# Mutating a nanobody against a Rhodococcus nitroreductase domain protein

The target was a nitroreductase domain-containing protein from Rhodococcus.

Target sequence: MGTGGTPSERTSLSLGSGAFQVYDESISDRLSDLLSHYFDHPRMYCFAQDWRGIQFFILDKLTQNKPETMVYIYDPARGIAEELLPYGLLLLRIADGTILNGCALDRFAFWLQQAGLSSLDVGQCITPRVFVFLGGNEEDYDTDPRSAIRPALRVCILEDEKEAER

Starting nanobody, numbered sequentially: EVQLVESGGGLVQTGGSLRLSCTASGSISRIRRMGWYRQVPGTQYELVAGISTFGITKYEDSVKGRFTISRDNAKNTLYLQMNSLKPEDTGMYYCAGREIGRRKLSWGQGTQVTVSS

Folding the sequences together gives this model.
């Protein structure tokens, strides 16, 4: 019976060929730190994304075992963060696969076909050439669809280069 | 870039109260941090009170218990209720916020608060 020393809490999970992705602990920790800093809110716990780079998180990691804890989303392409639904309900929708109903699967399937891919790796997302909140079009990708693949870690904190600390 | 407009400043006696308002040109739910700053003569801007997208508040030590920050998302308005005012609270008060996807603070034009003895 073992185990000893094996740290593993969670491996990654991919649903819908990468349309919805549950992060392993390493990716989760890195994104959680990033988002906590970005939103100036301690102990945020980011645990999943969809293929569009929409991040799923709770506001306090210490509440992750409470099913009534509210899940939020952050959509970096649209520049929005909003409340979604209780964590227990989200976990049920992950378990039964119905979370995919909100993941724009027709668009994802079309993109996979154009890219000649069968799936998208956990931790990667697809972004338009110009984000929507900057005036871009969700369907305006590079000529080579594979060029639109971006690591979530690089996409989540996209900021105007003119920004200055005050 | 969001436009922010302050109101509610004025002259008040020591121990009095004022309520500042800051109305945003767009949804304040798209602003990841909003707050009230004041400029003390000869110094940089200081955060007086802040509120995150998710409702977590922060206060400068000198105003804790006297000032309350709040927001009304339906009205796109941020408030600062200032009670038990002291002469050292005198200054130009600014509403400022950081939008999602932007690093730079967006600033209002300011409203003067003067507390007389």
């Amino acid at each position: 019976m073992g185990t000893g020393g094996t740290p593993s809490e969670r491996t990654s999970l991919s649903l819908g060929s990468g349309a919805f992705q549950v992060y392993d602990e390493s990716i989760s920790d890195r994104l959680s730190d990033l988002l906590s800093h970005y939103f100036d809110h301690p102990r945020m716990y980011c645990f999943a994304q969809d293929w569009r780079g929409i991040q799923f998180f709770i506001l306090d990691k210490l509440t992750q075992n409470k099913p009534e804890t509210m899940v939020y989303i952050y959509d970096p392409a649209r520049g929005i963060a909003e409340e979604l639904l209780p964590y227990g309900l989200l976990l049920l929708r992950i378990a039964d696969g119905t979370i995919l109903n909100g993941c724009a699967l027709d668009r994802f399937a079309f993109w996979l076909q154009q890219a000649g891919l069968s799936s998208l790796d956990v931790g990667q997302c697809i972004t338009p050439r110009v984000f929507v909140f900057l005036g871009g079009n969700e369907e305006d990708y590079d000529t080579d669809p594979r060029s639109a693949i971006r690591p979530a870690l690089r996409v989540c904190i996209l900021e105007d280069e003119k920004e200055a600390e005050r | 870039e969001v436009q922010l407009v302050e109101s509610g400043g004025g002259l008040v006696q020591t121990g009095g109260s004022l309520r500042l308002s800051c109305t945003a040109s767009g949804s304040i739910s798209r602003i990841r941090r909003m707050g009230w700053y004041r400029q003390v003569p000869g110094t940089q801007y200081e955060l007086v009170a802040g509120i995150s997208t998710f409702g977590i508040t922060k206060y400068e030590d000198s105003v804790k218990g006297r000032f309350t920050i709040s927001r009304d998302n339906a009205k796109n308005t941020l408030y600062l209720q200032m009670n038990s005012l002291k002469p050292e609270d005198t200054g130009m008060y600014y509403c400022a916020g950081r939008e999602i996807g932007r690093r730079k603070l967006s600033w209002g034009q300011g409203t003067q608060v003067t507390v007389s003895s």

Nothing was measured in the lab: every structure and every effect described here came from a computed prediction.

## CDR contacts around target Y38 to H41

S52N, in CDR2, was predicted to leave binding about the same. Serine had only grazed target F39 and H41, whereas asparagine hydrogen-bonded to the backbone of target F39 and D40. Binder R103 also gained a salt bridge to target E159. The added bonds brought no clear benefit, and the starting design remained the running best.

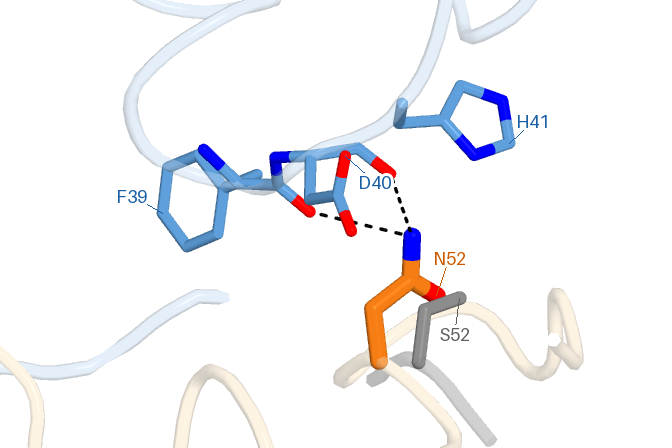
S52N beside target F39, D40 and H41, with the old side chain gray, the new one orange and target residues blue. These views use one predicted model apiece and draw its polar contacts as dashes; the description keeps to bonds found in a majority of the models.

The CDR3 pair G101E/R102T was expected to hurt, and was dropped. G101 had made a backbone hydrogen bond to target Y38, while R102 had just brushed target E163. The model could not place this variant reliably. Glutamate may have crowded a spot suited to glycine, or the more negative loop may have clashed with nearby target acids, but neither mutation could be blamed individually.

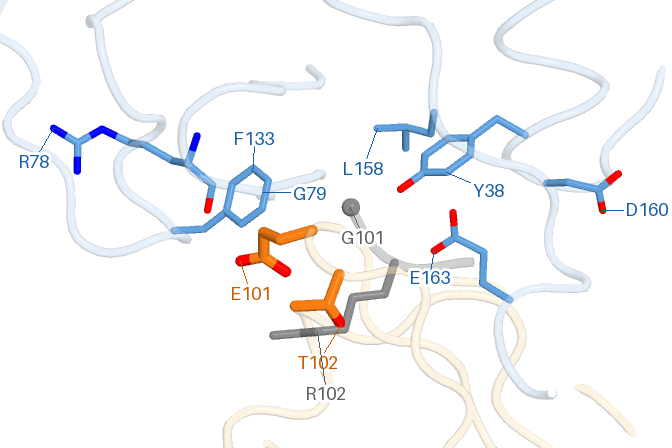
G101E/R102T with target Y38, R78, G79, F133, L158, D160 and E163.

With R33K, in CDR1, the calculation saw no real change. Arginine had lain against target D40 and formed a salt bridge with it. Lysine hardly reached D40, while binder F54 picked up contact with target H41. That salt bridge therefore looked dispensable, though R33 stayed in the running best.

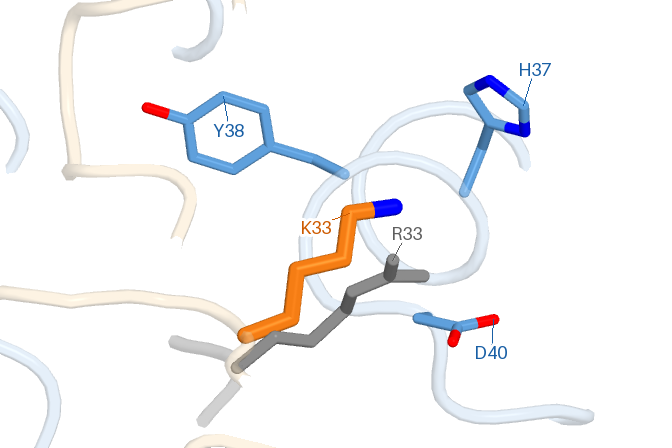
R33K near target H37, Y38 and D40.

## CDR3 and the target's acidic tail

R103G was neither favored nor disfavored, and was not kept. Arginine had rested against target E163 and hydrogen-bonded to it through the binder's backbone. Glycine made a backbone bond to target E159 instead, suggesting that the arginine side chain was not essential.

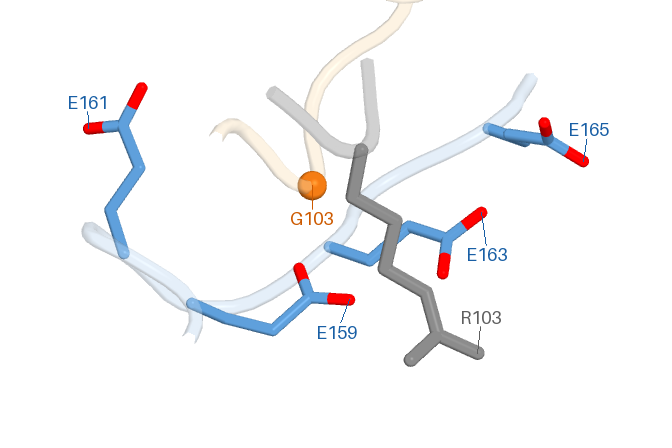
R103G among target E159, E161, E163 and E165.

R103L, at the same position, was predicted to impair binding and was discarded. No dependable pose emerged to compare with arginine's hold on target E163. Since glycine had been tolerated, lost charge alone was an unlikely cause. A greasy, branched side chain may simply have suited these acidic surroundings poorly.

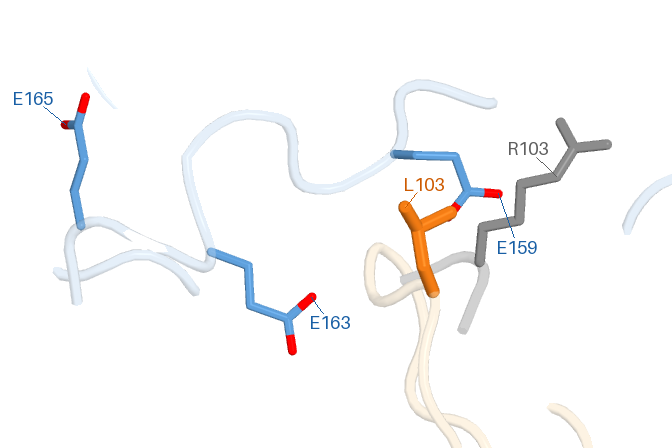
R103L near target E159, E163 and E165.

## CDR1 and CDR3 beside target Y38 and the G79 strand

By the model, the CDR1 variant S29F/R32Y was less likely to bind, so the running best stood. S29 had made only glancing contact with target A81. R32 had done more, lying along target Y38 and F39 and hydrogen-bonding to the Y38 backbone. Tyrosine could not be assumed to keep that bond, but the variant's placement was uncertain and the two mutations could not be separated.

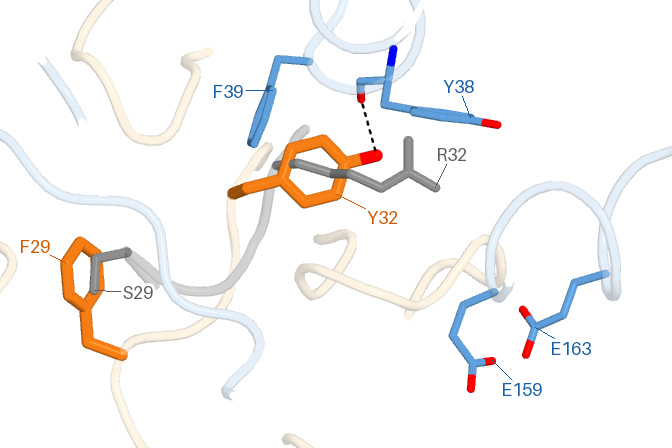
S29F/R32Y with target Y38, F39, E159 and E163.

The calculation disfavored I100R, in CDR3, and it was set aside. Isoleucine had nestled against Y74, G79 and I80 on the target's strands. With arginine, the model found no convincing arrangement. A long, charged side chain was plausibly a poor match for this largely nonpolar patch.

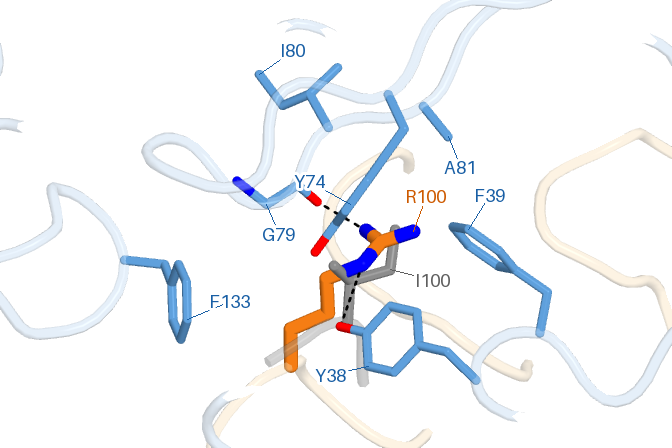
I100R with target Y38, F39, Y74, G79, I80, A81 and F133.

## CDR2 at the target's D40 to P42 loop

I56H was predicted to improve binding and became the running best. Isoleucine had contacted target H41, and histidine reached both H41 and P42. Its flat ring may have fitted better against these two ring-shaped residues. The neighbors adjusted too: binder S52 hydrogen-bonded to target H41, and binder R33 traded its salt bridge with target D40 for a hydrogen bond to the target H37 backbone.

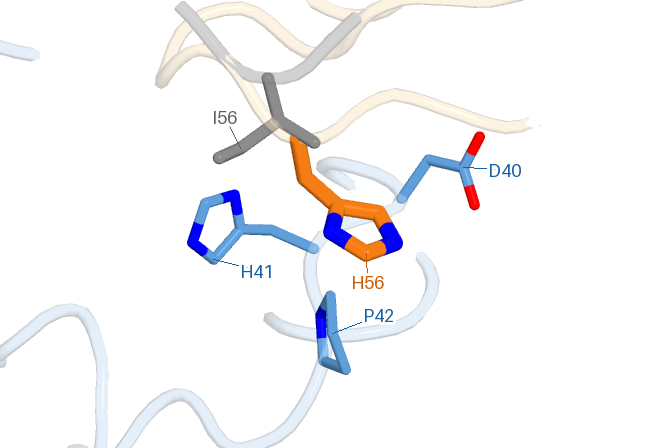
I56H beside target D40, H41 and P42.

S52N, tried again with H56 in place, was expected to help and joined the running best. Serine's hydrogen bond to target H41 gave way to asparagine's bonds with the backbone of target F39 and D40. An amide can both donate and accept hydrogen bonds, which suits exposed backbone. The same bonds had appeared earlier without benefit, so their value seemed to depend on context, perhaps on how H56 seated CDR2.

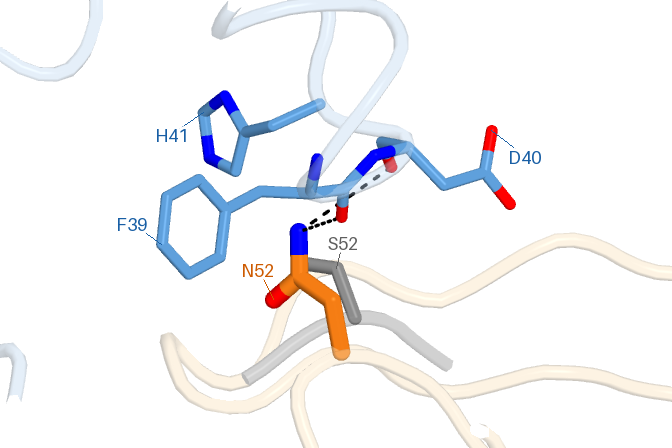
S52N in the H56 background, with target F39, D40 and H41.

## CDR3 near target D160, and CDR2 near H41

R102P was predicted to diminish binding and was not retained. In the running best, R102 formed a salt bridge with target D160. Proline lost that bridge and leaned against target F133 instead. The nonpolar contact apparently did not repay the lost charge pairing, and proline may also have constrained CDR3.

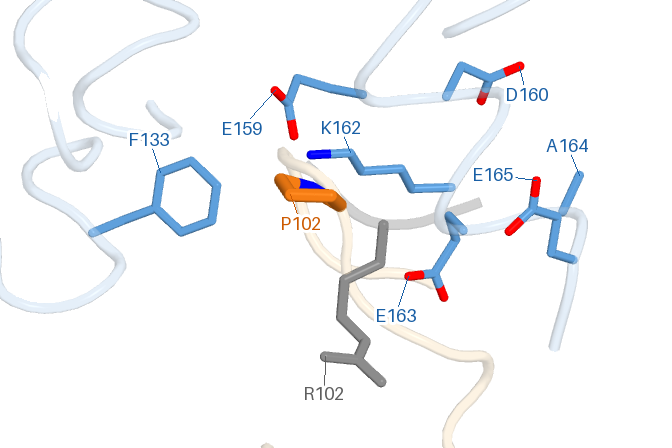
R102P with target F133, E159, D160, K162, E163, A164 and E165.

H56T made the nanobody less likely to bind, by the model, so H56 stayed. Threonine still touched target H41 and even hydrogen-bonded to it, but no longer reached P42. Binder N52 also gained a bond to target H41, and binder F54 a contact with target M44. Both isoleucine and threonine missed P42 and fared worse than histidine, suggesting that spanning the loop mattered more than extra hydrogen bonds.

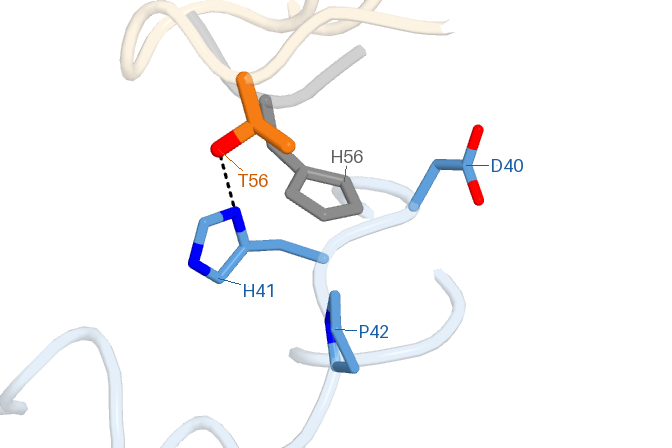
H56T beside target D40, H41 and P42.

## The surfaces around target F39

F54I/I100L was expected to hurt badly and was rejected. In CDR2, F54 had filled a mostly hydrophobic pocket formed by target F39, H41, F57, L59, Y72 and A81. I100 had sat against target F39, G79 and I80. The variant had no trustworthy pose. Both replacements were still hydrophobic, so size or shape probably mattered, although the damage could not be divided between them.

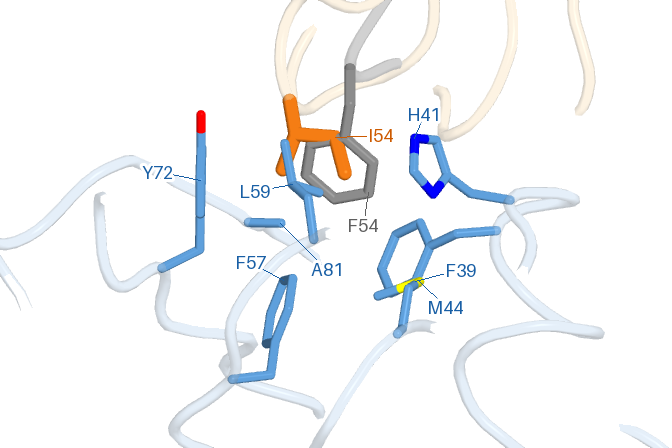
F54I with target F39, H41, M44, F57, L59, Y72 and A81.

On its own, R32Y was disfavored by the calculation, and arginine was kept. Tyrosine preserved the contacts with target Y38 and F39 but lost the hydrogen bond to the Y38 backbone. Arginine probably suited this site because it offered both a long stem to lie along the rings and a polar tip to reach the backbone.

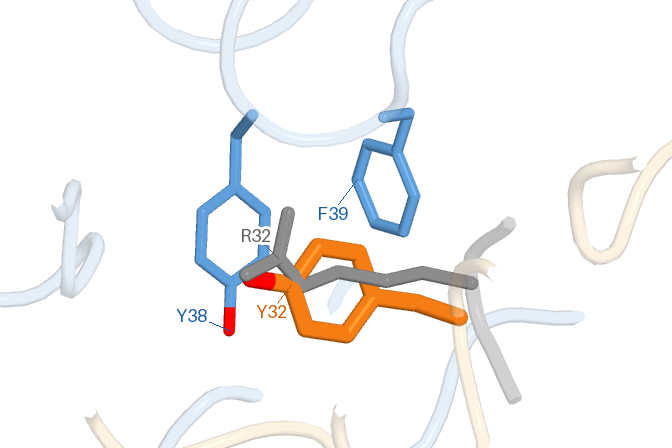
R32Y against target Y38 and F39.

## The acidic tail and the hydrophobic pocket

R102K made no appreciable difference to predicted binding and was not adopted. Lysine kept the salt bridge to target D160, and also lay against target E163 and paired with its charge. Binder G101 gained a backbone-to-backbone hydrogen bond with target D160. Taken with the proline result, this suggested that either flexible, positive side chain would serve, with little to gain from further contacts to the tail.

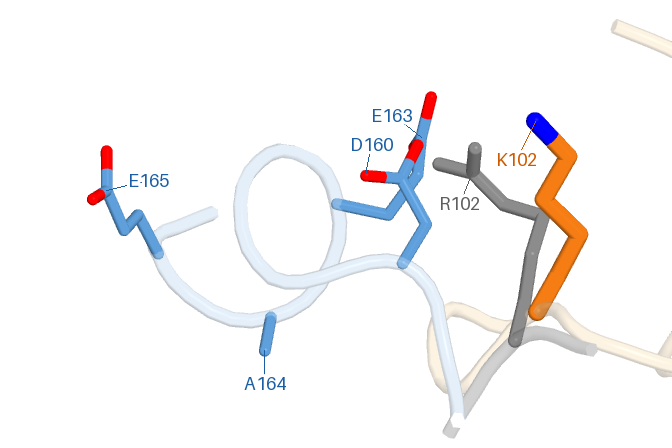
R102K near target D160, E163, A164 and E165.

For R33V/F54M, the model predicted sharply impaired binding, and the running best was unchanged. Valine touched target F39 but gave up arginine's contact with target D40 and its bond to the target H37 backbone. Methionine stayed in the pocket and reached target M44, yet lost target F57 and A81.

Farther away, binder R30 lost its bond to the target G79 backbone, and binder I100 lost touch with target I80. New contacts from binder G101 and K104 to target D160 and E163 did not compensate. A poorer fit in the pocket was one possible cause, but neither mutation was tested alone.

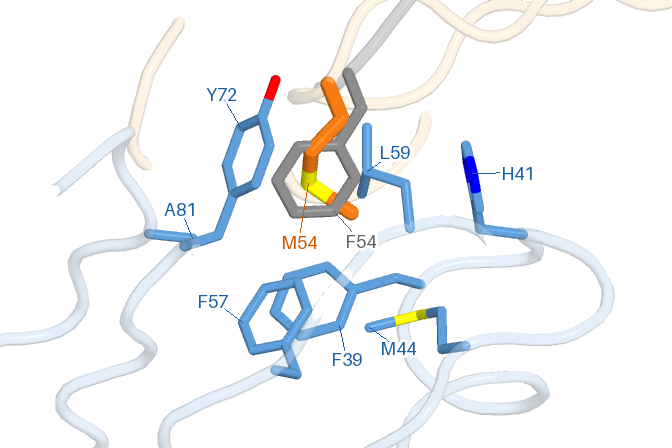
F54M with target F39, H41, M44, F57, L59, Y72 and A81.

## CDR1 and CDR2 flanking target F39

I31Q/T53I was predicted to boost binding, and both mutations entered the running best. Binder position 31 had no lasting contact with the target as either residue. At position 53, threonine and isoleucine both lay against target F39. Isoleucine may have been a better nonpolar partner for that ring, but the contacts did not explain the gain, and neither mutation could take sole credit.

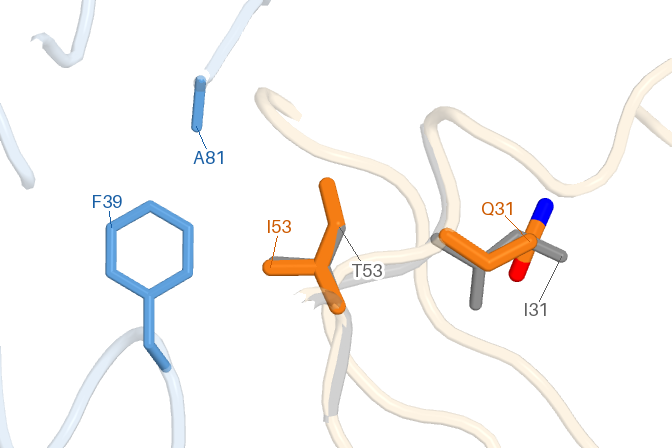
I31Q/T53I with target F39 and A81.

F54Y was strongly disfavored by the calculation and was discarded. The binder shifted on the target: tyrosine kept target F39, H41, L59 and Y72 and gained M44, but lost F57 and A81, just as methionine had. Binder I100 also came away from target F39. Tyrosine differs from phenylalanine only by a hydroxyl, so the pocket probably lacked room or a polar partner for that group.

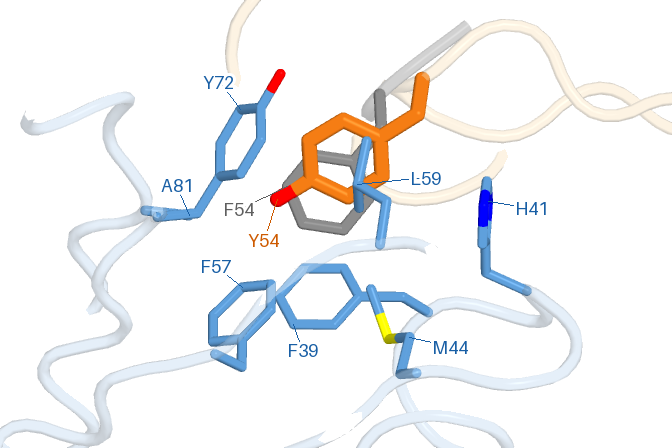
F54Y with target F39, H41, M44, F57, L59, Y72 and A81.

R32V was expected to hurt and was not carried forward. Like tyrosine, valine still touched target Y38 and F39 but made no hydrogen bond to the Y38 backbone. Binder R33 also lost contact with target D40, and binder F54 with target A81. Both a large and a small replacement had now fallen short, pointing to arginine's polar tip as the likely missing feature.

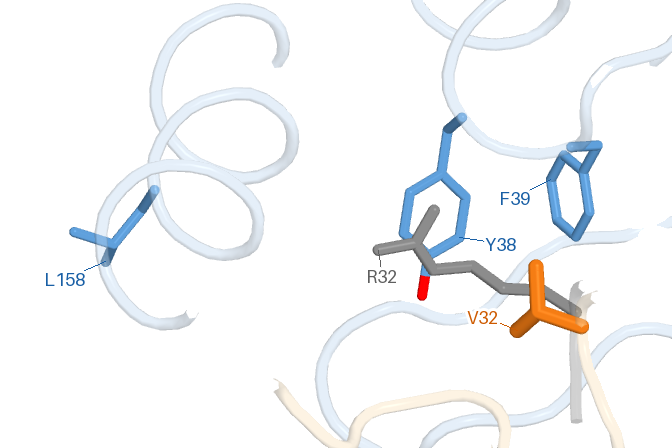
R32V near target Y38, F39 and L158.

## The whole interface

The best design overall carried I31Q/S52N/T53I/I56H. By the model, it was far more likely to bind than the starting nanobody, and its interface was predicted with confidence.

Final sequence: EVQLVESGGGLVQTGGSLRLSCTASGSISRQRRMGWYRQVPGTQYELVAGINIFGHTKYEDSVKGRFTISRDNAKNTLYLQMNSLKPEDTGMYYCAGREIGRRKLSWGQGTQVTVSS

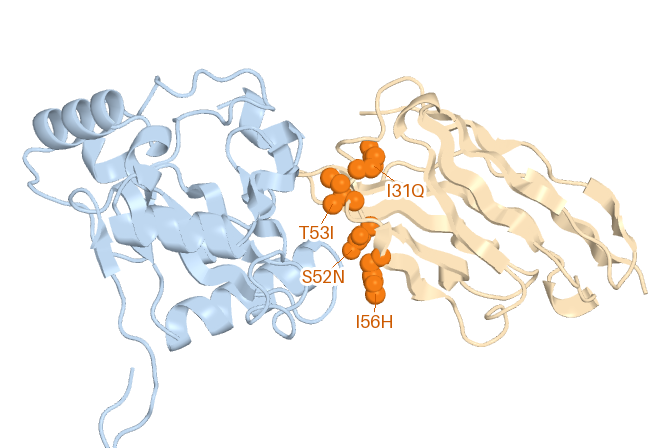
The final complex, with the target pale blue, the binder pale orange and side chains that differ from the start shown as orange spheres.

## What the predictions favored for this target

The modelled interface centered on target F39, surrounded by binder R32, I53, F54 and I100. The predictions favored phenylalanine at 54, in the pocket lined by target F57, L59, Y72 and A81, and nonpolar isoleucine at 100, against target Y74, G79 and I80. They also favored histidine at 56, spanning target H41 and P42. Q31 and I53 were favored as a pair.

Exposed target backbone supplied polar anchors. The preferred residues were arginine at 32, bonding to target Y38, and asparagine at 52, bonding to target F39 and D40 and favored once H56 was present. Binder R30 bonded to the target G79 backbone and binder K58 formed a salt bridge with target D40, though neither was mutated. G101, which bonded to target Y38, was never changed alone.

The edges were more forgiving: lysine was tolerated at 33 and 102, and glycine at 103. The predictions argued against proline at 102, leucine at 103, arginine at 100, threonine at 56, and tyrosine or valine at 32. Above all, they favored leaving F54 alone, since every variant that changed it was predicted to bind far worse.